# Designing a minibinder against aspartyl/glutamyl-tRNA amidotransferase subunit B

The target, from bacterial aspartyl/glutamyl-tRNA(Asn/Gln) amidotransferase subunit B: MLTASKELSEYFEAAVAAHKSPKAISNWVMGDVMRVANERAVESEPDFSDLPVSPQNLAGMVALIDDGTISGKIAKTIFDKMVETGDDARTIVEREGLIQVTDEGAIGSMIDDILAANPDKVEEFRAGKDKLLGFFVGQVMQASGGKANPQAVNKLLSEKLQG

The starting 93-residue minibinder: SGESASEQERDINEEQKEIIESYVDFLEDKGDQVEQYMKNGDDDKDELKEILDGNLILADKTMQRAKKNPKANKEQLKRLKKLKKKFKKLKSQ

Structure prediction before any mutation:
Amino acid sequence: MLTASKELSEYFEAAVAAHKSPKAISNWVMGDVMRVANERAVESEPDFSDLPVSPQNLAGMVALIDDGTISGKIAKTIFDKMVETGDDARTIVEREGLIQVTDEGAIGSMIDDILAANPDKVEEFRAGKDKLLGFFVGQVMQASGGKANPQAVNKLLSEKLQG
Amino acid sequence: SGESASEQERDINEEQKEIIESYVDFLEDKGDQVEQYMKNGDDDKDELKEILDGNLILADKTMQRAKKNPKANKEQLKRLKKLKKKFKKLKSQ
Repeated sequence: MLTASKELSEYFEAAVAAHKSPKAISNWVMGDVMRVANERAVESEPDFSDLPVSPQNLAGMVALIDDGTISGKIAKTIFDKMVETGDDARTIVEREGLIQVTDEGAIGSMIDDILAANPDKVEEFRAGKDKLLGFFVGQVMQASGGKANPQAVNKLLSEKLQG
Repeated sequence: SGESASEQERDINEEQKEIIESYVDFLEDKGDQVEQYMKNGDDDKDELKEILDGNLILADKTMQRAKKNPKANKEQLKRLKKLKKKFKKLKSQ
């Protein structure tokens, strides 16, 4: 009992050491990791030192959720796949073709560079040439190799061009 | 308890299909916009070229995603092939 609680604490601390997201990691540990530990502990106490998802792999999955690579709605399915296969989250999402760039920092930086390179077109857009939104989106798609999410690009472009 | 392997595969395929559908819808809308620009005499070739180059890159990436599950994405693959042909034709004008 005290040993299981200590092992749970050690699992949590190892995951946070790998990715500094203690609230999200705590939620996953107390929810889905605990569920898996209990399911495996058929006539015994849960053993957090021998789970199919390591604290490092949990942290890696949470990092992908935090940066938007994994959507919230698919996160539990990816976790369950990690339990079943032993693969890390990135391997699963790459294999399944689920990778997108939705990170506002990364997309925003690309947009800033593109707008700075095209000041005359920015002026024309702000004067009413709405068609130039498509020009800017096209440049972001080229810069990102088609990985940037187009709805996120539209949203961030619109926000940055209004100012 | 967690999801079965069949439920996991279905959920993953649905997420993948939603991503693909949103990109295909976006590309179809952009294709219609370029056709409208050209019909209206809005013929700035540099601007149209940049739009179409971006659309082709996105179409290629979207096809790569769709080919990971070609049976489930059969209709989207047909739409993407049409879109690529359309963008290449518009770019050559």

The binder's first helix runs past the target's Ile74, Thr77 and 96–100 loop toward Pro150. Its second helix lies along the target's Phe135 and Met141, near Lys129 and Lys131. All structures and binding effects here are computed, not measured. Each variant is compared with the parent sequence, the best design so far.

## D11Q/E47D

D11Q/E47D likely makes the binder neither tighter nor looser than the parent sequence. Gln11 keeps Asp11's hydrogen bond to the target's Thr77. The shorter Asp47 gives up packing on the target's Leu132 and Phe135 but forms salt bridges with Lys121 and Lys129, perhaps an even trade. Neither change is kept.

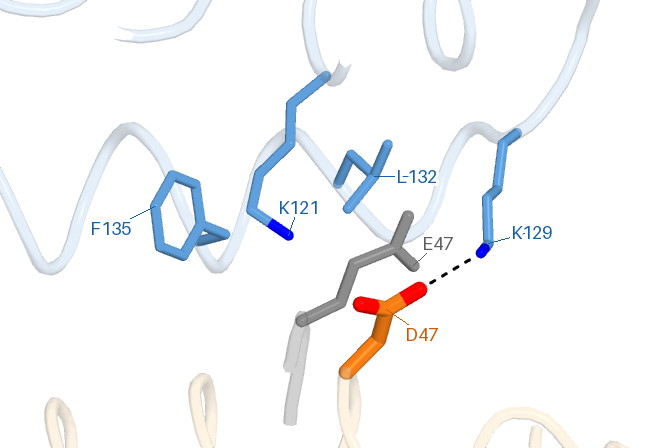
E47D near Lys121, Lys129, Leu132 and Phe135, with the old side chain gray, the new one orange and target residues blue. Only one of the repeated predictions is pictured each time, with dashes for its possible hydrogen bonds; a bond that most other predictions lack is treated as absent in the text.

## E3D/R65Q

Given E3D/R65Q, the variant is expected to equal the parent sequence in binding. Asp3 loses Glu3's hydrogen bonds to the target's Thr77 and Asp80, and Gln65 loses Arg65's to the target backbone at Gly97 and Ile99. These bonds seem dispensable, and the parent stays.

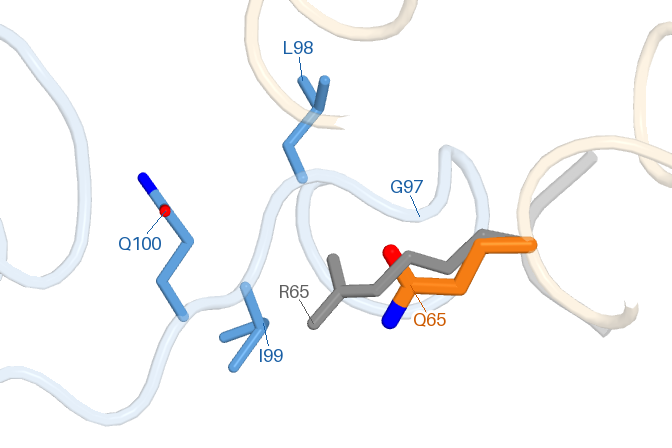
R65Q beside the target's Gly97 through Gln100.

## S22E

The model predicts improved binding for S22E. Ser22, on the first helix, only grazes the target's Gln151. The longer glutamate packs against it and hydrogen-bonds to the target's Asn149, so added reach probably explains the gain. This variant becomes the parent sequence.

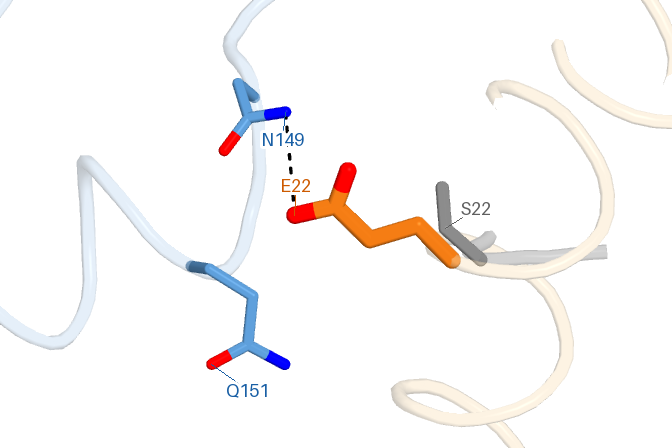
S22E with the target's Asn149 and Gln151.

## Q16N/E47L

With the parent sequence as the baseline, Q16N/E47L raises predicted affinity. Gln16 hydrogen-bonds to the target backbone at Glu96, while Asn16 bonds at Gly97 too. Leu47 gives up Glu47's salt bridges but escapes the like charge of the target's Glu124, and packs on Lys131, Leu132 and Phe135, a largely greasy patch suited to leucine. Either change could be responsible, and both are carried forward.

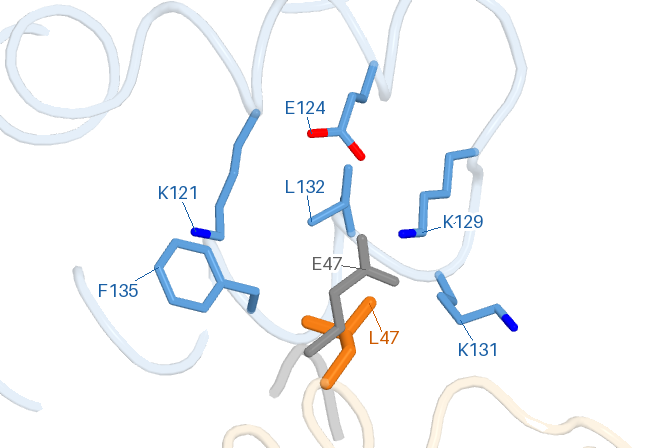
E47L among the target's Glu124, Lys129, Lys131, Leu132 and Phe135.

## V24I

For the binder carrying V24I, modelled association is disfavored relative to the parent sequence. Neither residue makes steady contact with the target from this first-helix position, yet the binder's pose shifts. The extra bulk may disturb its own packing, though the contacts cannot establish that. Val24 stays.

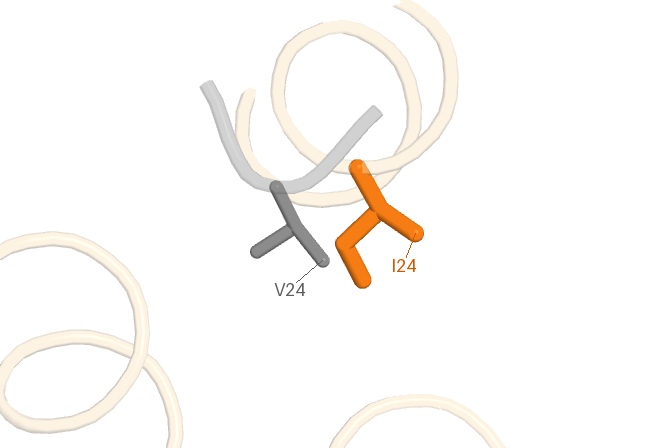
V24I, with no target residue close enough to draw.

## K61Q

K61Q likely leaves binding about as tight as in the parent sequence. Lys61, on the second helix, rests against the target's Gly145, whereas glutamine only brushes Gly145 and Gly146. That contact appears to matter little, and the change is not adopted.

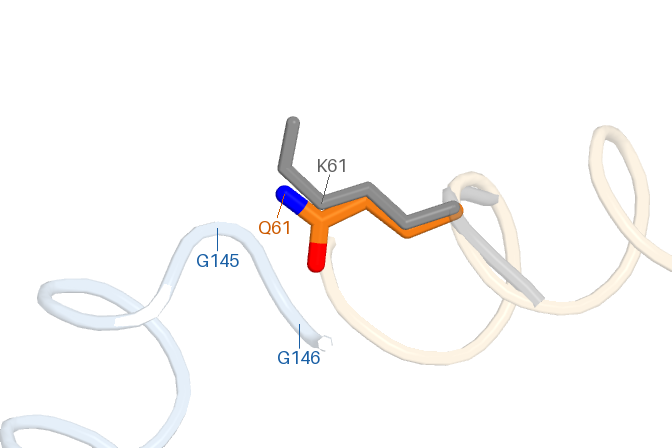
K61Q next to the target's Gly145 and Gly146.

## Q8E/E50R

Given Q8E/E50R, expected binding falls far short of the parent sequence. Gln8 packs on the target's Thr77, Asp80 and Lys81; Glu8 keeps only the Thr77 packing and puts a negative charge beside Asp80. Arg50 lies more closely on the target's Phe135 than Glu50 does, but brings a positive charge near Lys121. Either repulsion could hurt, and both changes are dropped.

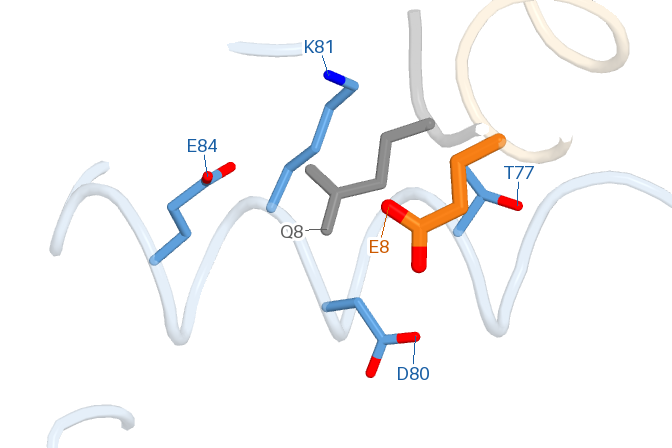
Q8E facing the target's Thr77, Asp80, Lys81 and Glu84.

## Y23W/R65E

The model predicts severely impaired binding for Y23W/R65E. Tyr23 packs among the target's Gln100, Met141, Ala148 and Pro150, hydrogen-bonding to Gln100 and the backbone of Lys147 and Ala148. Tryptophan retains only Pro150, suggesting it is too bulky. Glu65 replaces Arg65's bond to the target's Gly146 backbone with packing on Ile99. The two effects cannot be separated, and neither change is kept.

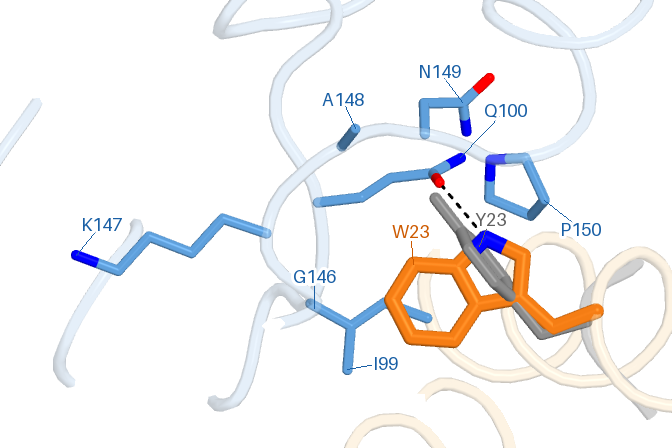
Y23W by the target's Gln100 and Gly146 through Pro150.

## S1R

S1R keeps predicted affinity at the parent's baseline. At the binder's N-terminus, serine skims the target's Arg35 and Glu39, and arginine skims only Arg35. Neither really engages, and Ser1 remains.

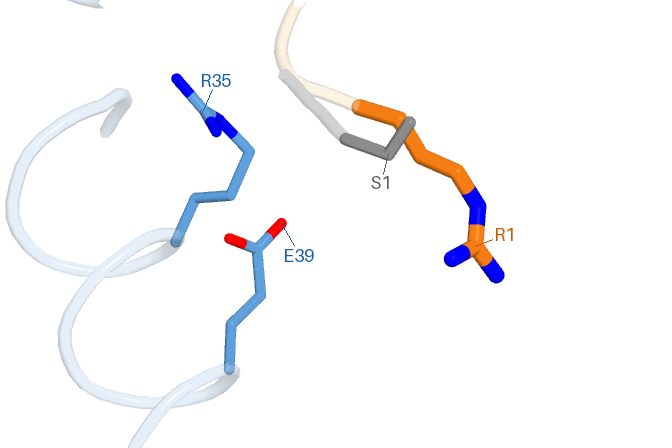
S1R near the target's Arg35 and Glu39.

## D42N/L47E

With D42N/L47E, modelled association is strongly disfavored relative to the parent sequence. Asn42 loses Asp42's salt bridge to the target's Lys131, although the binder's Asp43 picks one up. Glu47 pairs with the target's Lys129 but sits near Glu124 and forfeits leucine's packing on Lys131, Leu132 and Phe135. This fits a preference for leucine without isolating it. Both changes are discarded.

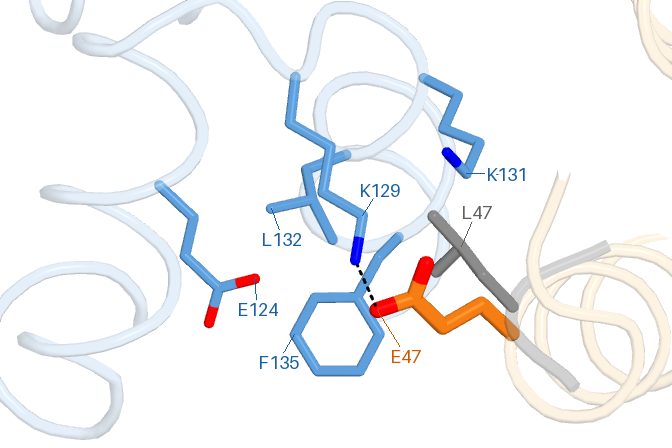
L47E among the target's Glu124, Lys129, Lys131, Leu132 and Phe135.

## Y23F

Y23F likely binds neither more tightly nor more loosely than the parent sequence. Removing the hydroxyl costs Tyr23's hydrogen bonds, but the ring still packs on the target's Met141 and Pro150, along with Lys147. A well-fitting ring seems to matter more than those bonds. Tyr23 is retained.

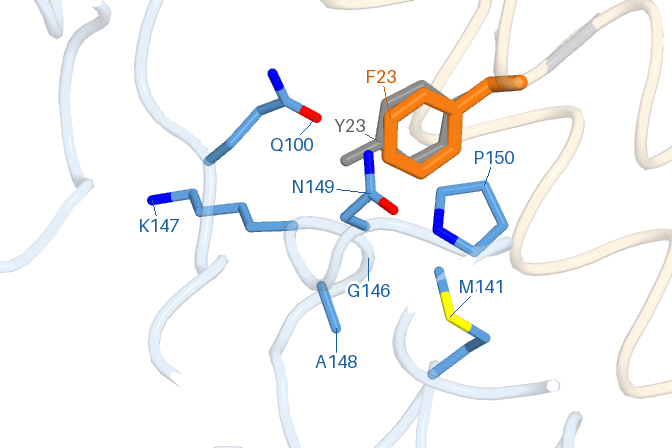
Y23F beside the target's Gln100, Met141 and Gly146 through Pro150.

## A5P/D46K

Given A5P/D46K, the variant is expected to match the parent sequence in binding. Pro5, at the start of the first helix, packs on the target's Glu84, which alanine hardly reaches. Position 46 makes no lasting target contact with either charge. Both look peripheral, and the parent is unchanged.

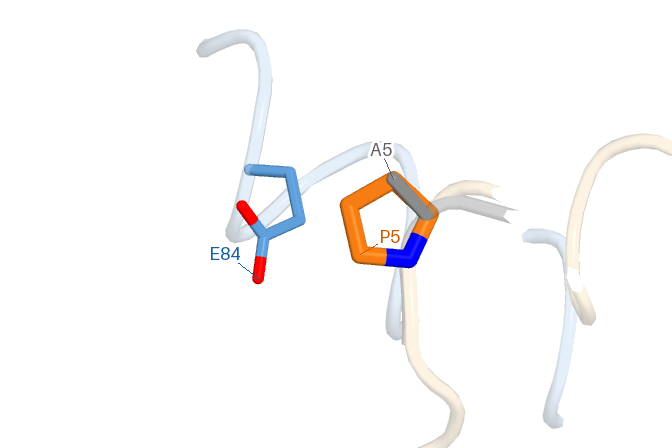
A5P next to the target's Glu84.

## E15I

The model predicts impaired binding for E15I. Glu15 packs on the target's Ile74 and Leu98 while hydrogen-bonding to Ser71 and forming a salt bridge with Lys73. Isoleucine keeps that packing and adds Thr77, but cannot make the polar interactions, which probably accounts for the loss. Glu15 stays.

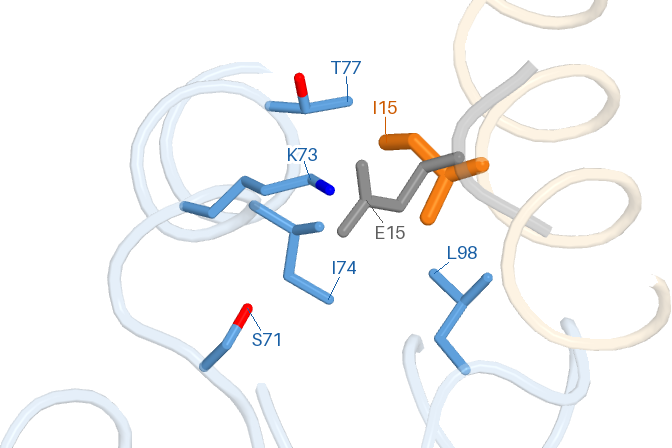
E15I with the target's Ser71, Lys73, Ile74, Thr77 and Leu98.

## Y37E

Against the parent sequence, Y37E lowers predicted affinity. Tyr37, on the first helix, packs against the target's Lys131. Glutamate could in principle pair with that lysine, but here it scarcely makes contact. A broad ring seems to suit the spot better than an opposite charge, so tyrosine remains.

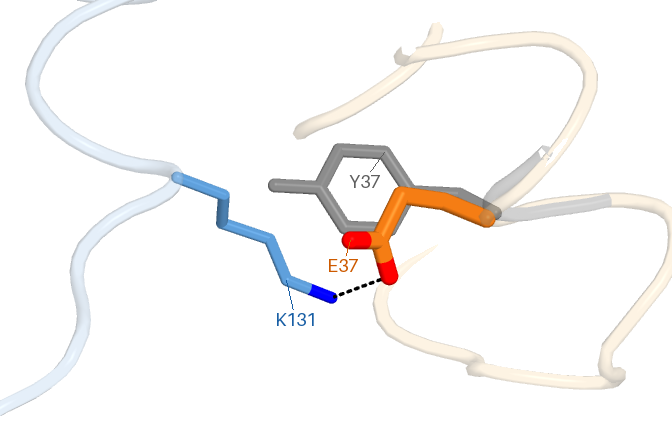
Y37E beside the target's Lys131.

## E18Q

For the binder carrying E18Q, modelled association is on par with the parent sequence. Glu18's salt bridge to the target's Lys73 becomes a hydrogen bond. A neutral polar partner appears sufficient, perhaps because the binder's Glu15 also serves that lysine. The change is not taken up.

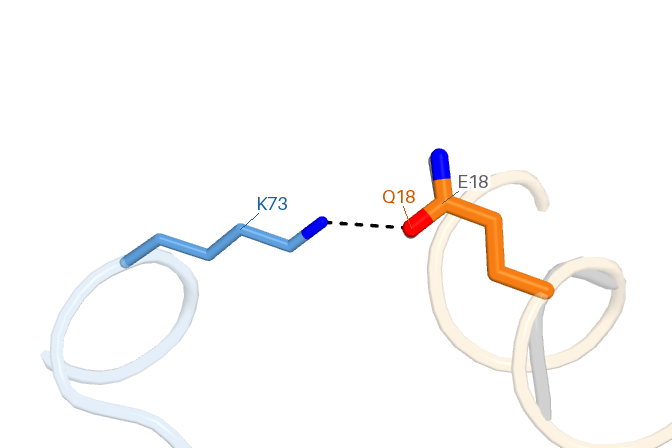
E18Q facing the target's Lys73.

## N16W

N16W likely makes a much looser binder than the parent sequence. Tryptophan packs on the target's Glu96, Gly97 and Leu98 but loses Asn16's hydrogen bonds to the loop backbone. Exposed backbone needs polar partners, and the large ring may cover it without satisfying it. Asn16 stays.

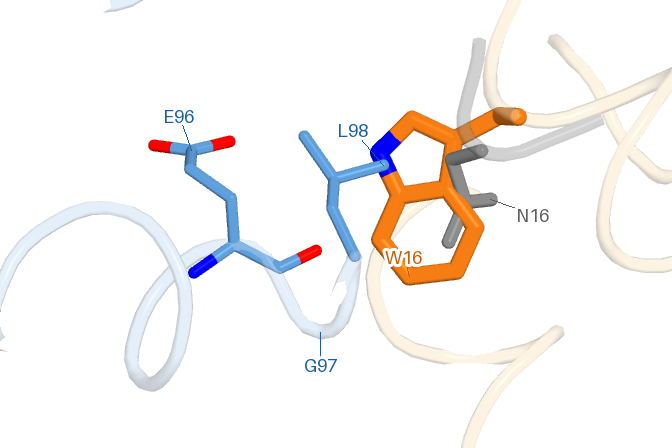
N16W against the target's Glu96, Gly97 and Leu98.

## E3N/D42S

Given E3N/D42S, expected binding equals that of the parent sequence. Asn3 keeps the backbone hydrogen bond to the target's Asp80, shedding both Glu3's like charge and its hold on Thr77. Ser42 turns the salt bridge with the target's Lys131 into a hydrogen bond, so a charge there seems optional. Neither change is kept.

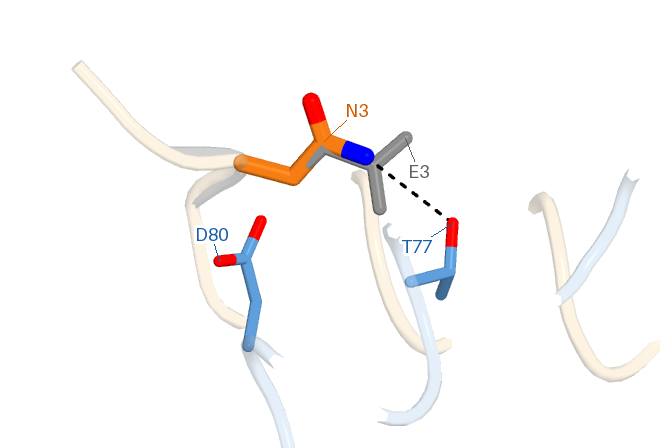
E3N near the target's Thr77 and Asp80.

## E15K/I51Q

The model predicts greatly impaired binding for E15K/I51Q. Like isoleucine before it, Lys15 packs on the target's Ile74 and Leu98 but loses Glu15's bonds to Ser71 and Lys73. The binder's Glu18 also loses its salt bridge to Lys73. Gln51 still touches the target's Gly134 but lacks Ile51's packing on Phe135. Both changes could contribute, and both are dropped.

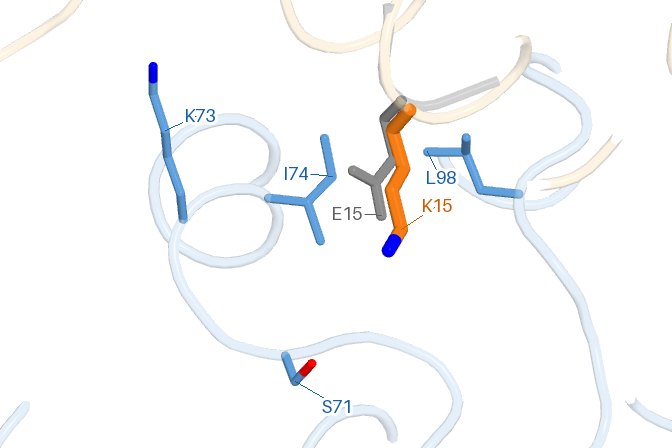
E15K with the target's Ser71, Lys73, Ile74 and Leu98.

## The resulting design

The best design overall carries Q16N/S22E/E47L: SGESASEQERDINEENKEIIEEYVDFLEDKGDQVEQYMKNGDDDKDLLKEILDGNLILADKTMQRAKKNPKANKEQLKRLKKLKKKFKKLKSQ

It is predicted to bind far better than the starting design, with a confidently modelled interface.

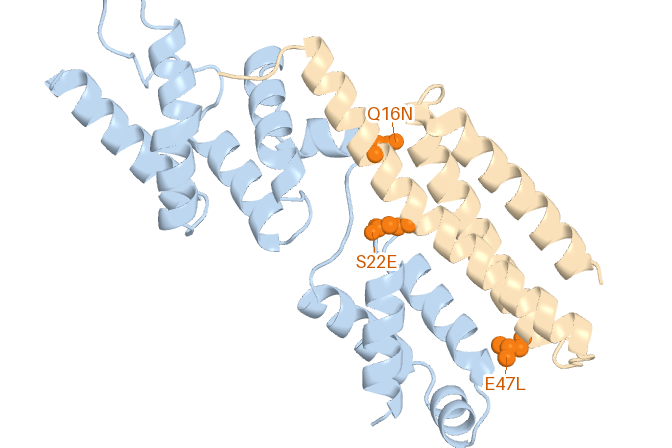
The whole final complex, with the target pale blue, the binder pale orange and side chains that differ from the start as orange spheres.

## What this target wants

On the binder's first helix, the predictions favor polar side chains that reach specific partners: Glu15 for the target's Ser71 and Lys73, a compact Asn16 for the backbone at Glu96 and Gly97, and Glu22 for Asn149. They also favor tyrosine or phenylalanine at 23, against the target's Met141 and Pro150, and tyrosine at 37, against Lys131.

On the second helix, they favor hydrophobic Leu47 and Ile51 against the target's surface around Phe135, though neither was tested alone. Binder positions 1, 3, 5, 11, 18, 46 and 61 tolerate the replacements tried, as do 42 with serine and 65 with glutamine.

The predictions argue against isoleucine at binder positions 15 and 24, tryptophan at 16 and glutamate at 37. On the less direct evidence of paired changes, they also discourage lysine at 15, tryptophan at 23, and placing like charges beside the target's Asp80, Lys121 or Glu124.